# Mutating a nanobody against Pro_0144

The target is Pro_0144, a bacterial protein of the UPF0367 family. The site in question spans a helix and the neighbouring strands, and it mixes charged, polar and hydrophobic side chains.

Target sequence: MYLIELALKLSPLPLSVQRKKLEDAKALYNQLKESLKKGDPRLLEISCEQVEDKKIAVLVSEVLAVQMYEKTAGAGGNRRPGFSFDE

The binder is a 119-residue nanobody, starting from this sequence: QVQLVESGGGVVQPGRSLRLSCAASGFTFSNYFMGWYRQAPGKQRELVAYIYLSGSTTRYADSVKGRFTISRDNSKNTMYLQMNSLKPEDTAVYYCARYDAMTQKWNYWGQGTQVTVSS

Predicted complex (target, then binder):
Amino acid sequence: MYLIELALKLSPLPLSVQRKKLEDAKALYNQLKESLKKGDPRLLEISCEQVEDKKIAVLVSEVLAVQMYEKTAGAGGNRRPGFSFDE
Amino acid sequence: QVQLVESGGGVVQPGRSLRLSCAASGFTFSNYFMGWYRQAPGKQRELVAYIYLSGSTTRYADSVKGRFTISRDNSKNTMYLQMNSLKPEDTAVYYCARYDAMTQKWNYWGQGTQVTVSS
């Protein structure tokens, strides 16, 4: 299970979505990077695989950073908080 | 501008082969899953095959497994569909498609190339 988090310029609370497979997470992360570089599309609409009704919509201009990491809950794998000091 | 341009369609007899190409431009091709859809007259558009970022993972519709092979060359921004043992039911307009990983939908398409397999 992979978490993709978006840090916002004017909010301390990040937005997040999940992808089950690494290749799906990589594709999302890379496309988000491309959108941040271009400033396009102006509105990012992103779905979540783990929470079926979770969708986020965010202005691309308000996204400061994007982070991807593996999330393992209760399985003994490594779990990192979202944005951390040791990037 | 994002562009997807299909080529390689034509009219062929059953049992023959065709190779379709999709030339992509205006985006970072290697960041996108790519796929082939087809639409026969009077039918809904259907997914035929798709391919992951590096080309290491491919998926096929049951109706084409063992006959069609999808591939990509990220250095040329091009995706291919090798269609072997063609049948009349493969007659359709074939579309190159780009996957939107944000919405998890196939939502960008080329103009299509006609494949006709005459019985």

All structures and outcomes here are computed predictions, untested by experiment. Residues are numbered sequentially along each chain, without an antibody numbering scheme. Each variant is made from, and compared with, the best design so far, called the current lead.

## Gln104Asp

How well does the nanobody bind after Gln104Asp? Far less well than before, according to the prediction.

In the starting design, Gln104 of the CDR3 loop rests against target Arg19 and hydrogen-bonds to target Ser47 and Glu49. With aspartate there, no reliable complex emerges. A plausible cause is repulsion between the new negative charge and Glu49. Glutamine stays.

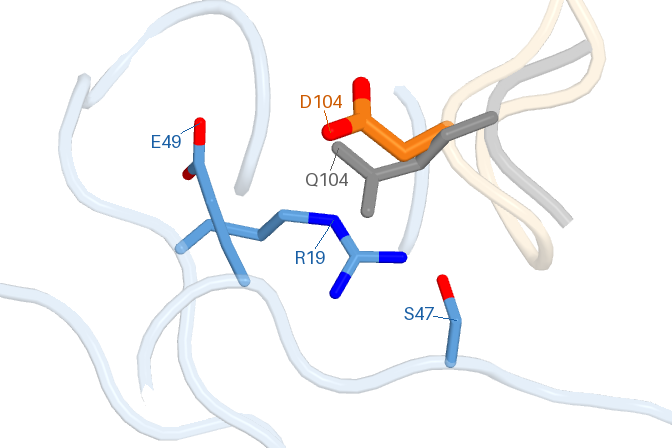
Gln104Asp beside target Arg19, Ser47 and Glu49, with the old side chain in gray, the new one in orange and target residues in blue. In every panel, a dashed line is a polar contact in that particular model; the discussion ignores those that don't recur across predictions.

## Arg59Gly

Does Arg59Gly leave binding better or worse? Neither, as predicted binding is about equal.

Arg59, in CDR2, sits near another positive charge, target Lys21. Glycine removes that pairing and makes no lasting contact of its own, which suggests that any repulsion costs little. The starting design remains the current lead.

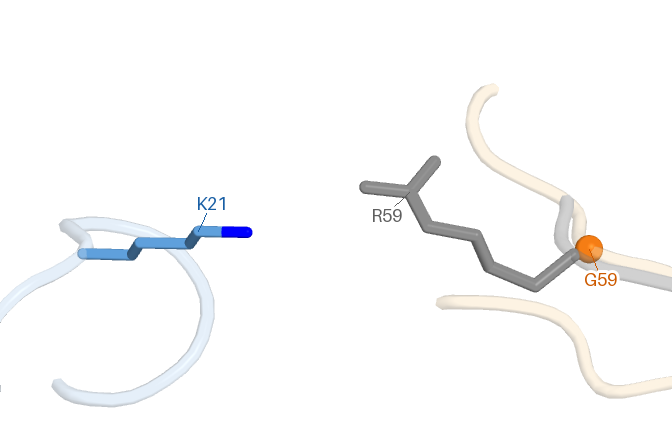
Arg59Gly with target Lys21.

## Tyr99Arg

Can Tyr99Arg be regarded as beneficial? Yes, it is predicted to improve binding.

Tyr99 in CDR3 only grazes target Gln31, whereas arginine forms a salt bridge with Asp24 on the target helix. Binder Ala101 also gains packing against target Gln31. These gains apparently outweigh the loss of binder Thr103's contact with target Glu45 and of hydrogen bonds from binder Thr28 and Gln104 to target Glu34 and Ser47, respectively. Arg99 is carried forward.

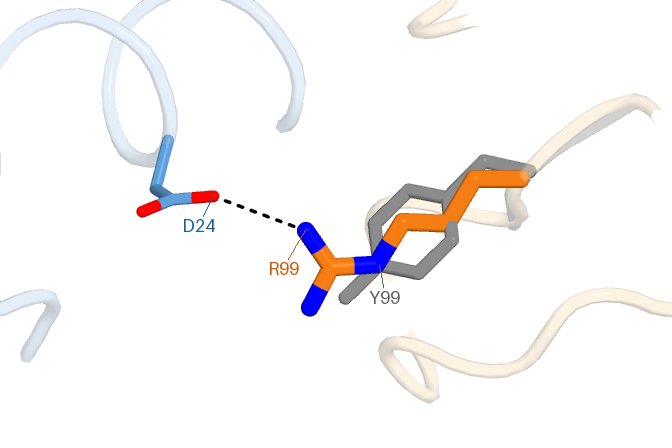
Tyr99Arg with target Asp24.

## Ser54Asp and Met102Phe

Would a variant with Ser54Asp and Met102Phe bind less well than the current lead? No, it is expected to bind better.

Met102 in CDR3 lies in a mostly hydrophobic patch between helix and strand, formed by target Leu28, Gln31, Leu32, Leu44 and Ile46. Its backbone hydrogen-bonds to target Arg19 and Ser47, and phenylalanine keeps all these contacts. In CDR2, Ser54 brushes target Glu23, so aspartate brings like charges together. Elsewhere, binder Asn31 gains a hydrogen bond to target Glu34. This variant alone cannot divide the credit, and both mutations are kept.

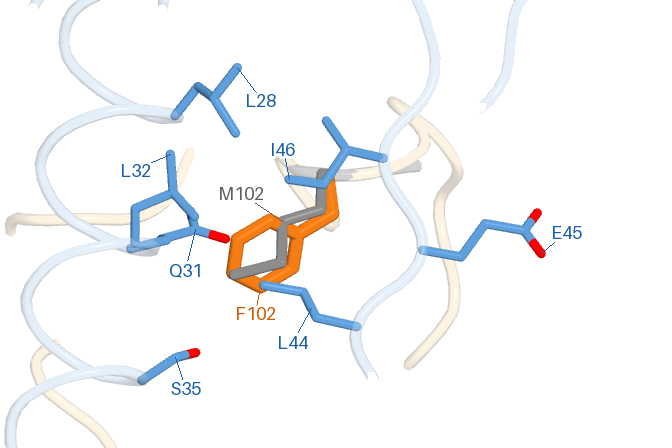
Met102Phe among target Leu28, Gln31, Leu32, Leu44 and Ile46.

## Phe102Met

Is the Phe102Met version a better binder than the current lead? No, it is predicted to be a poorer one.

This reversal leaves binder Asp54 in place and so isolates position 102. Methionine touches the same target residues, but the hydrogen bond from binder Asn31 to target Glu34 disappears. The larger, more rigid aromatic ring probably fills the patch better than a flexible chain does. Phe102 stays.

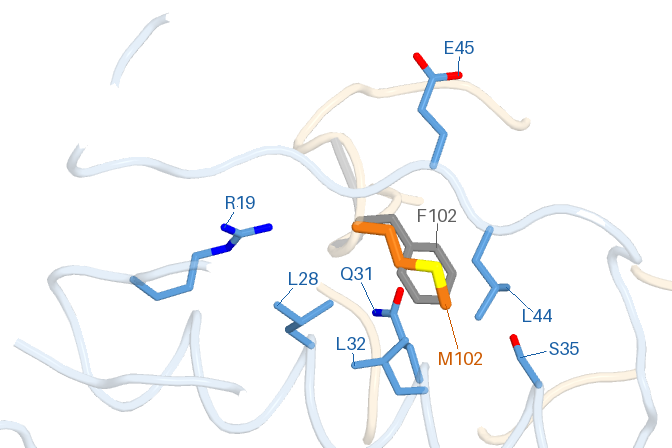
Phe102Met with target Arg19, Leu28, Gln31, Leu32 and Leu44.

## Ala101Pro and Thr103Ile

After Ala101Pro and Thr103Ile, how well does the nanobody bind? The prediction is far worse, with no dependable placement on the target.

In the current lead, Ala101 nestles against target Ala27, Leu28 and Gln31, and its backbone hydrogen-bonds to target Arg19 and Gln31. Binder Thr103 only skims target Glu45 and Ser47. Proline lacks a backbone amide hydrogen and restricts loop shape, so it could upset this arrangement, although isoleucine may contribute. Neither is kept.

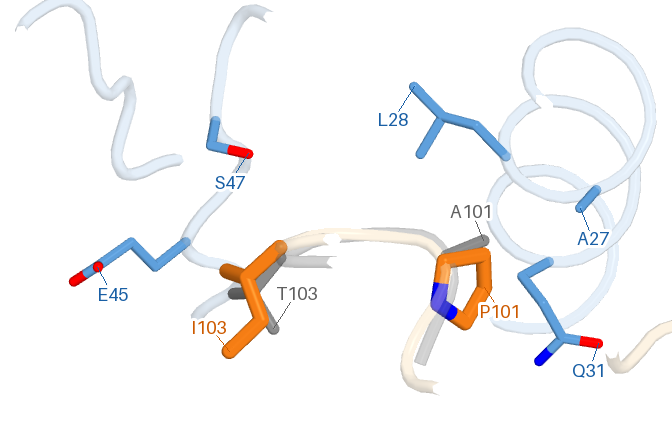
Ala101Pro and Thr103Ile with target Ala27, Leu28, Gln31, Glu45 and Ser47.

## Gln104Phe

Is binding better or worse with Gln104Phe? Worse, as modelled.

Like glutamine, phenylalanine lies against target Arg19 and Glu49, but it cannot hydrogen-bond to Glu49. A new bond from binder Ser56 to target Glu23 does not compensate. A bulky nonpolar ring seems a poor match for these charged neighbours, and Gln104 remains.

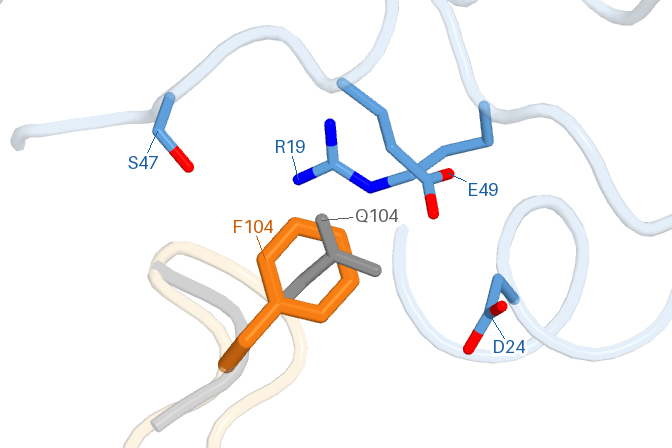
Gln104Phe with target Arg19, Asp24, Ser47 and Glu49.

## Ala101Pro and Gln104Gly

Do Ala101Pro and Gln104Gly help the nanobody engage its target? No, the pair is predicted to be strongly detrimental.

No trustworthy complex forms, so only the old contacts offer clues. Glycine removes the side chain that bonds to target Glu49, while proline alters a backbone that bonds to target Arg19 and Gln31. Both variants with Pro101 fare badly, which casts suspicion on it without isolating it. The current lead is unchanged.

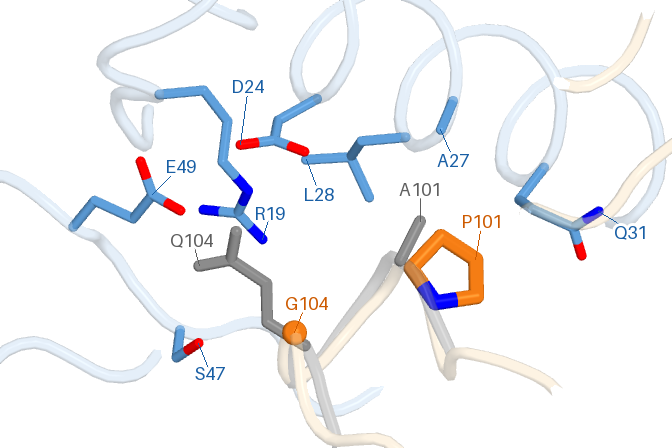
Ala101Pro and Gln104Gly with target Arg19, Ala27, Leu28, Gln31 and Glu49.

## Phe33Asn

Would the Phe33Asn variant bind less well? No, it is expected to bind about as well.

Phe33 in CDR1 leans on target Glu23 and Asp24. Asparagine trades that packing for a hydrogen bond to Asp24, while target Glu23 gains packing from binder Leu53 and a hydrogen bond from binder Ser56. The exchange appears roughly even, and the current lead keeps Phe33.

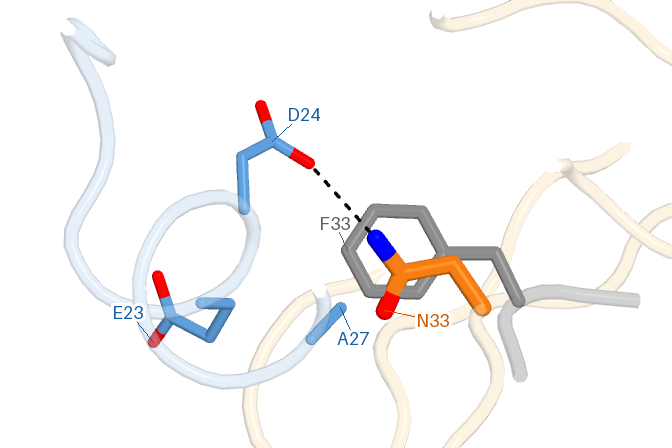
Phe33Asn with target Glu23, Asp24 and Ala27.

## Asp100Asn

Is the Asp100Asn version the better binder? No, the two are on par in the prediction.

Either side chain at this CDR3 position makes only glancing contact with target Gln31. The negative charge therefore seems to matter little at the interface, and the mutation is not carried forward.

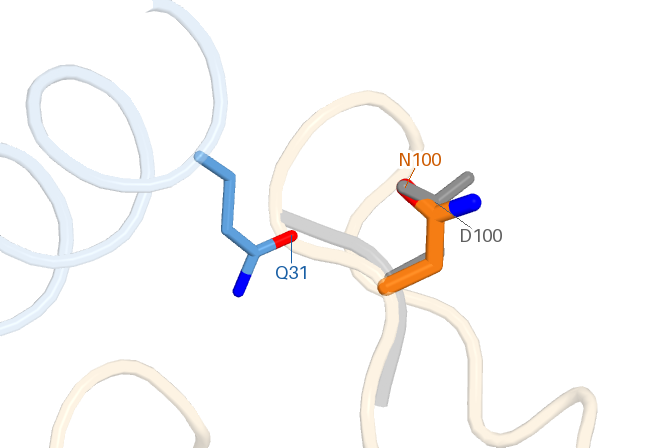
Asp100Asn with target Gln31.

## Tyr52Ser and Gln104Gly

How does the nanobody fare after Tyr52Ser and Gln104Gly? It is predicted to bind about as well as before.

Serine in CDR2 keeps tyrosine's contact with target Glu23, while glycine gives up glutamine's contacts with target Arg19 and Glu49. Binder Phe33 now reaches target Ala27, and binder Ser56 bonds to target Glu23. Unless these changes mask a loss, the Gln104 side chain is dispensable, which points further toward proline as the problem in the earlier Ala101Pro and Gln104Gly pair. Neither mutation is adopted.

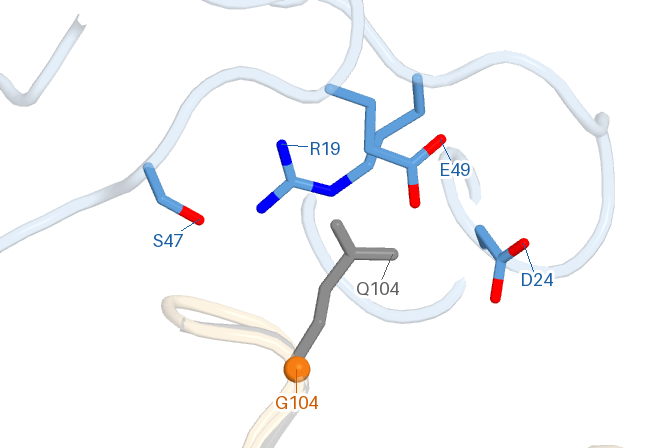
Gln104Gly with target Arg19, Asp24, Ser47 and Glu49.

## Thr103Leu

With Thr103Leu, does the nanobody hold its target more or less tightly than the current lead? More tightly, by the prediction.

Threonine hardly reaches target Glu45 and Ser47, whereas leucine settles against Glu45 and Ile46 on the target strand. Its longer nonpolar side chain probably extends the packing that binder Phe102 provides next door. This variant becomes the current lead.

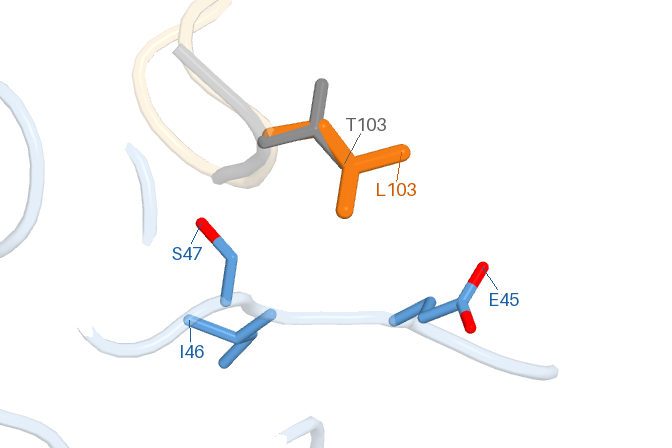
Thr103Leu with target Glu45, Ile46 and Ser47.

## Asn31Gln and Phe102Asp

Can Asn31Gln with Phe102Asp be counted as beneficial? No, predicted binding is far worse, and no convincing bound structure emerges.

In the current lead, Asn31 of CDR1 touches target Asn30 and hydrogen-bonds to target Gln31 and Glu34, a fit that the longer glutamine might disturb. The likelier problem is Asp102, which would put a charge among target Leu28, Leu32, Leu44 and Ile46, where shedding water is costly. The two effects cannot be separated, and both mutations are dropped.

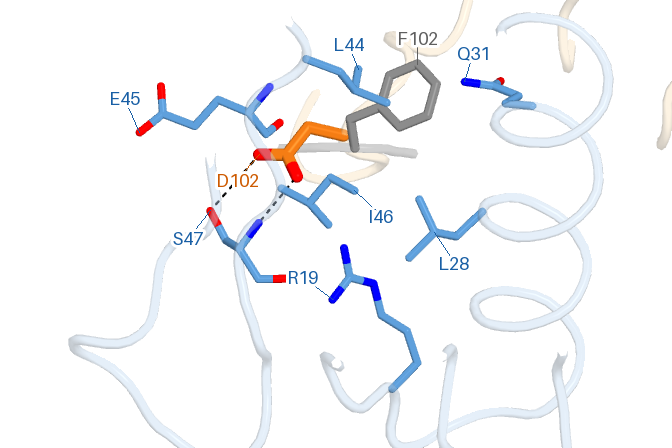
Phe102Asp with target Arg19, Leu28, Gln31, Leu44, Ile46 and Ser47.

## Arg99Ser and Leu103Lys

Would Arg99Ser with Leu103Lys bind less well than the current lead? Yes, it is expected to bind far less well.

Serine loses the salt bridge to target Asp24 and merely brushes target Gln31. Lysine still lies against target Glu45 but loses Ile46, and it forms no salt bridge despite its charge. Binder Thr28 gains a hydrogen bond to target Glu34 and binder Phe33 gains contact with target Ala27, apparently too little to compensate. Either mutation could be responsible, and neither is kept.

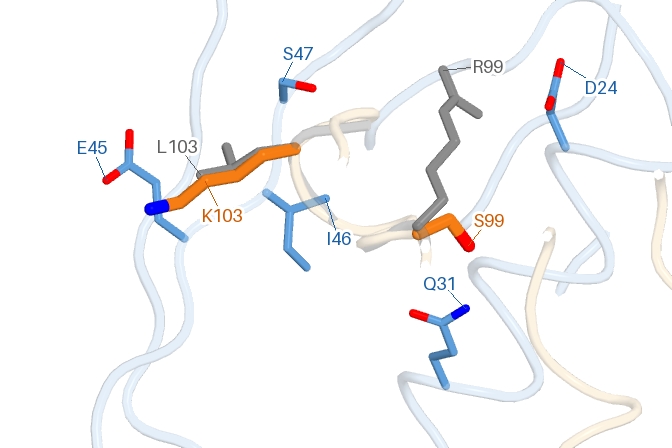
Arg99Ser and Leu103Lys with target Asp24, Gln31, Glu45, Ile46 and Ser47.

## Phe102Met alongside Leu103

With binder Leu103 now in place, does Phe102Met give a better binder? No, it is again predicted to give a poorer one.

Methionine keeps the same partners, but contacts shift elsewhere. Target Glu34 loses its hydrogen bond with binder Asn31 and its packing with binder Tyr32, and binder Arg99 loses its salt bridge to target Asp24. Binder Gln104 regains a bond to target Ser47. The ring may thus help seat the wider interface, and it stays.

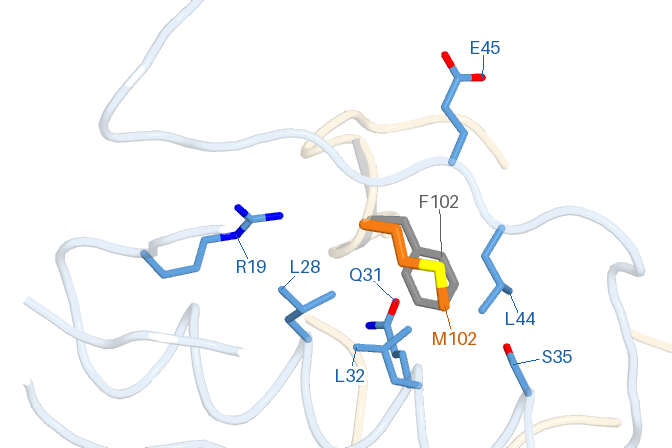
Phe102Met with target Leu28, Gln31, Leu32, Ser35 and Leu44.

## Tyr52Lys

How well does the nanobody bind after Tyr52Lys? Better than before, according to the prediction.

Lysine preserves tyrosine's packing against target Glu23 and adds a salt bridge to target Asp24. Binder Thr57 gains a hydrogen bond to Glu23, and binder Arg59 is no longer close to target Lys21. A positive charge plausibly suits this acidic end of the helix. Lys52 joins the current lead.

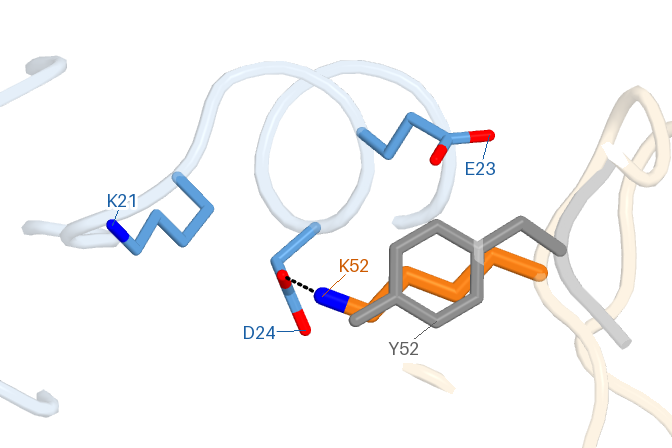
Tyr52Lys with target Lys21, Glu23 and Asp24.

## Arg99Leu and Asp100Ala

Do Arg99Leu and Asp100Ala leave binding better or worse? Far worse, as computed, with no reliable complex.

In the current lead, Arg99 now only grazes target Asp24 and Gln31, and binder Asp100 skims the same Gln31. Such light contacts do not explain so large a drop. The pair might alter the shape of CDR3 or remove useful positive charge near Asp24. Both mutations are discarded.

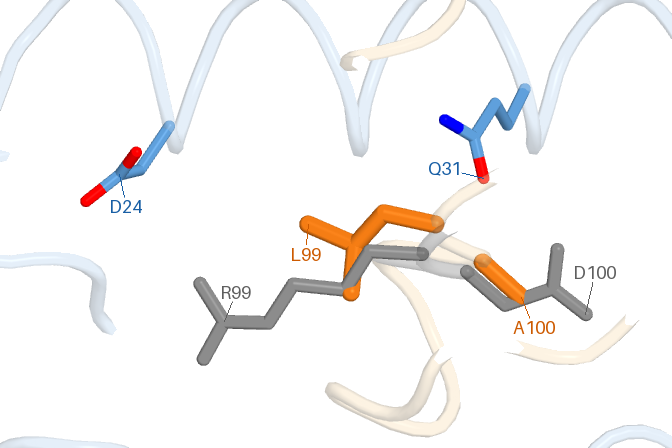
Arg99Leu and Asp100Ala with target Asp24 and Gln31.

## The final design and what the target wants

The best design overall is the Tyr52Lys variant, which also carries Ser54Asp, Tyr99Arg, Met102Phe and Thr103Leu. It is predicted to bind far better than the start, with a confidently modelled interface.

Final sequence: QVQLVESGGGVVQPGRSLRLSCAASGFTFSNYFMGWYRQAPGKQRELVAYIKLDGSTTRYADSVKGRFTISRDNSKNTMYLQMNSLKPEDTAVYYCARRDAFLQKWNYWGQGTQVTVSS

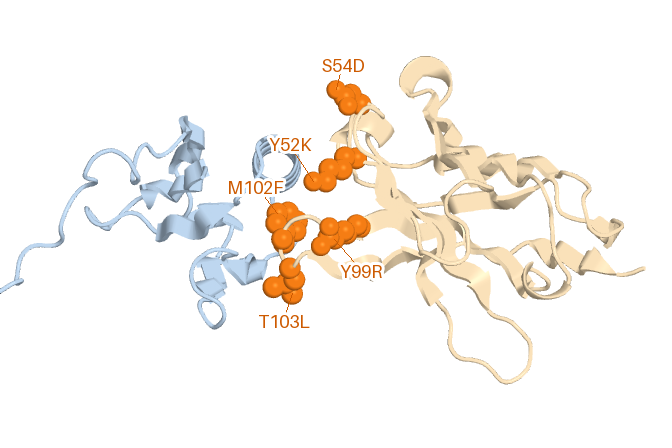
The final complex, with the target in pale blue, the binder in pale orange and side chains that differ from the start as orange spheres.

The predictions favor an interface built around binder positions 101 to 103. A small alanine at 101 fits against the helix, phenylalanine at 102 suits the hydrophobic patch better than methionine, and leucine at 103 covers the adjacent strand. The backbone at 101 and 102 supplies hydrogen bonds to target Arg19, Gln31 and Ser47, while binder Asn31 and Tyr32 hold the helix around target Glu34.

Near target Glu23 and Asp24, they favor long, positive side chains: lysine at binder position 52 and arginine at 99. Binder positions 33, 59 and 100 tolerate the single mutations tried, and Asp54 has no demonstrated benefit of its own.

At binder position 104, the predictions favor glutamine over phenylalanine and especially over aspartate. They also argue against proline at 101, aspartate at 102, lysine at 103 and the loss of Arg99, although those warnings rest largely on paired mutations.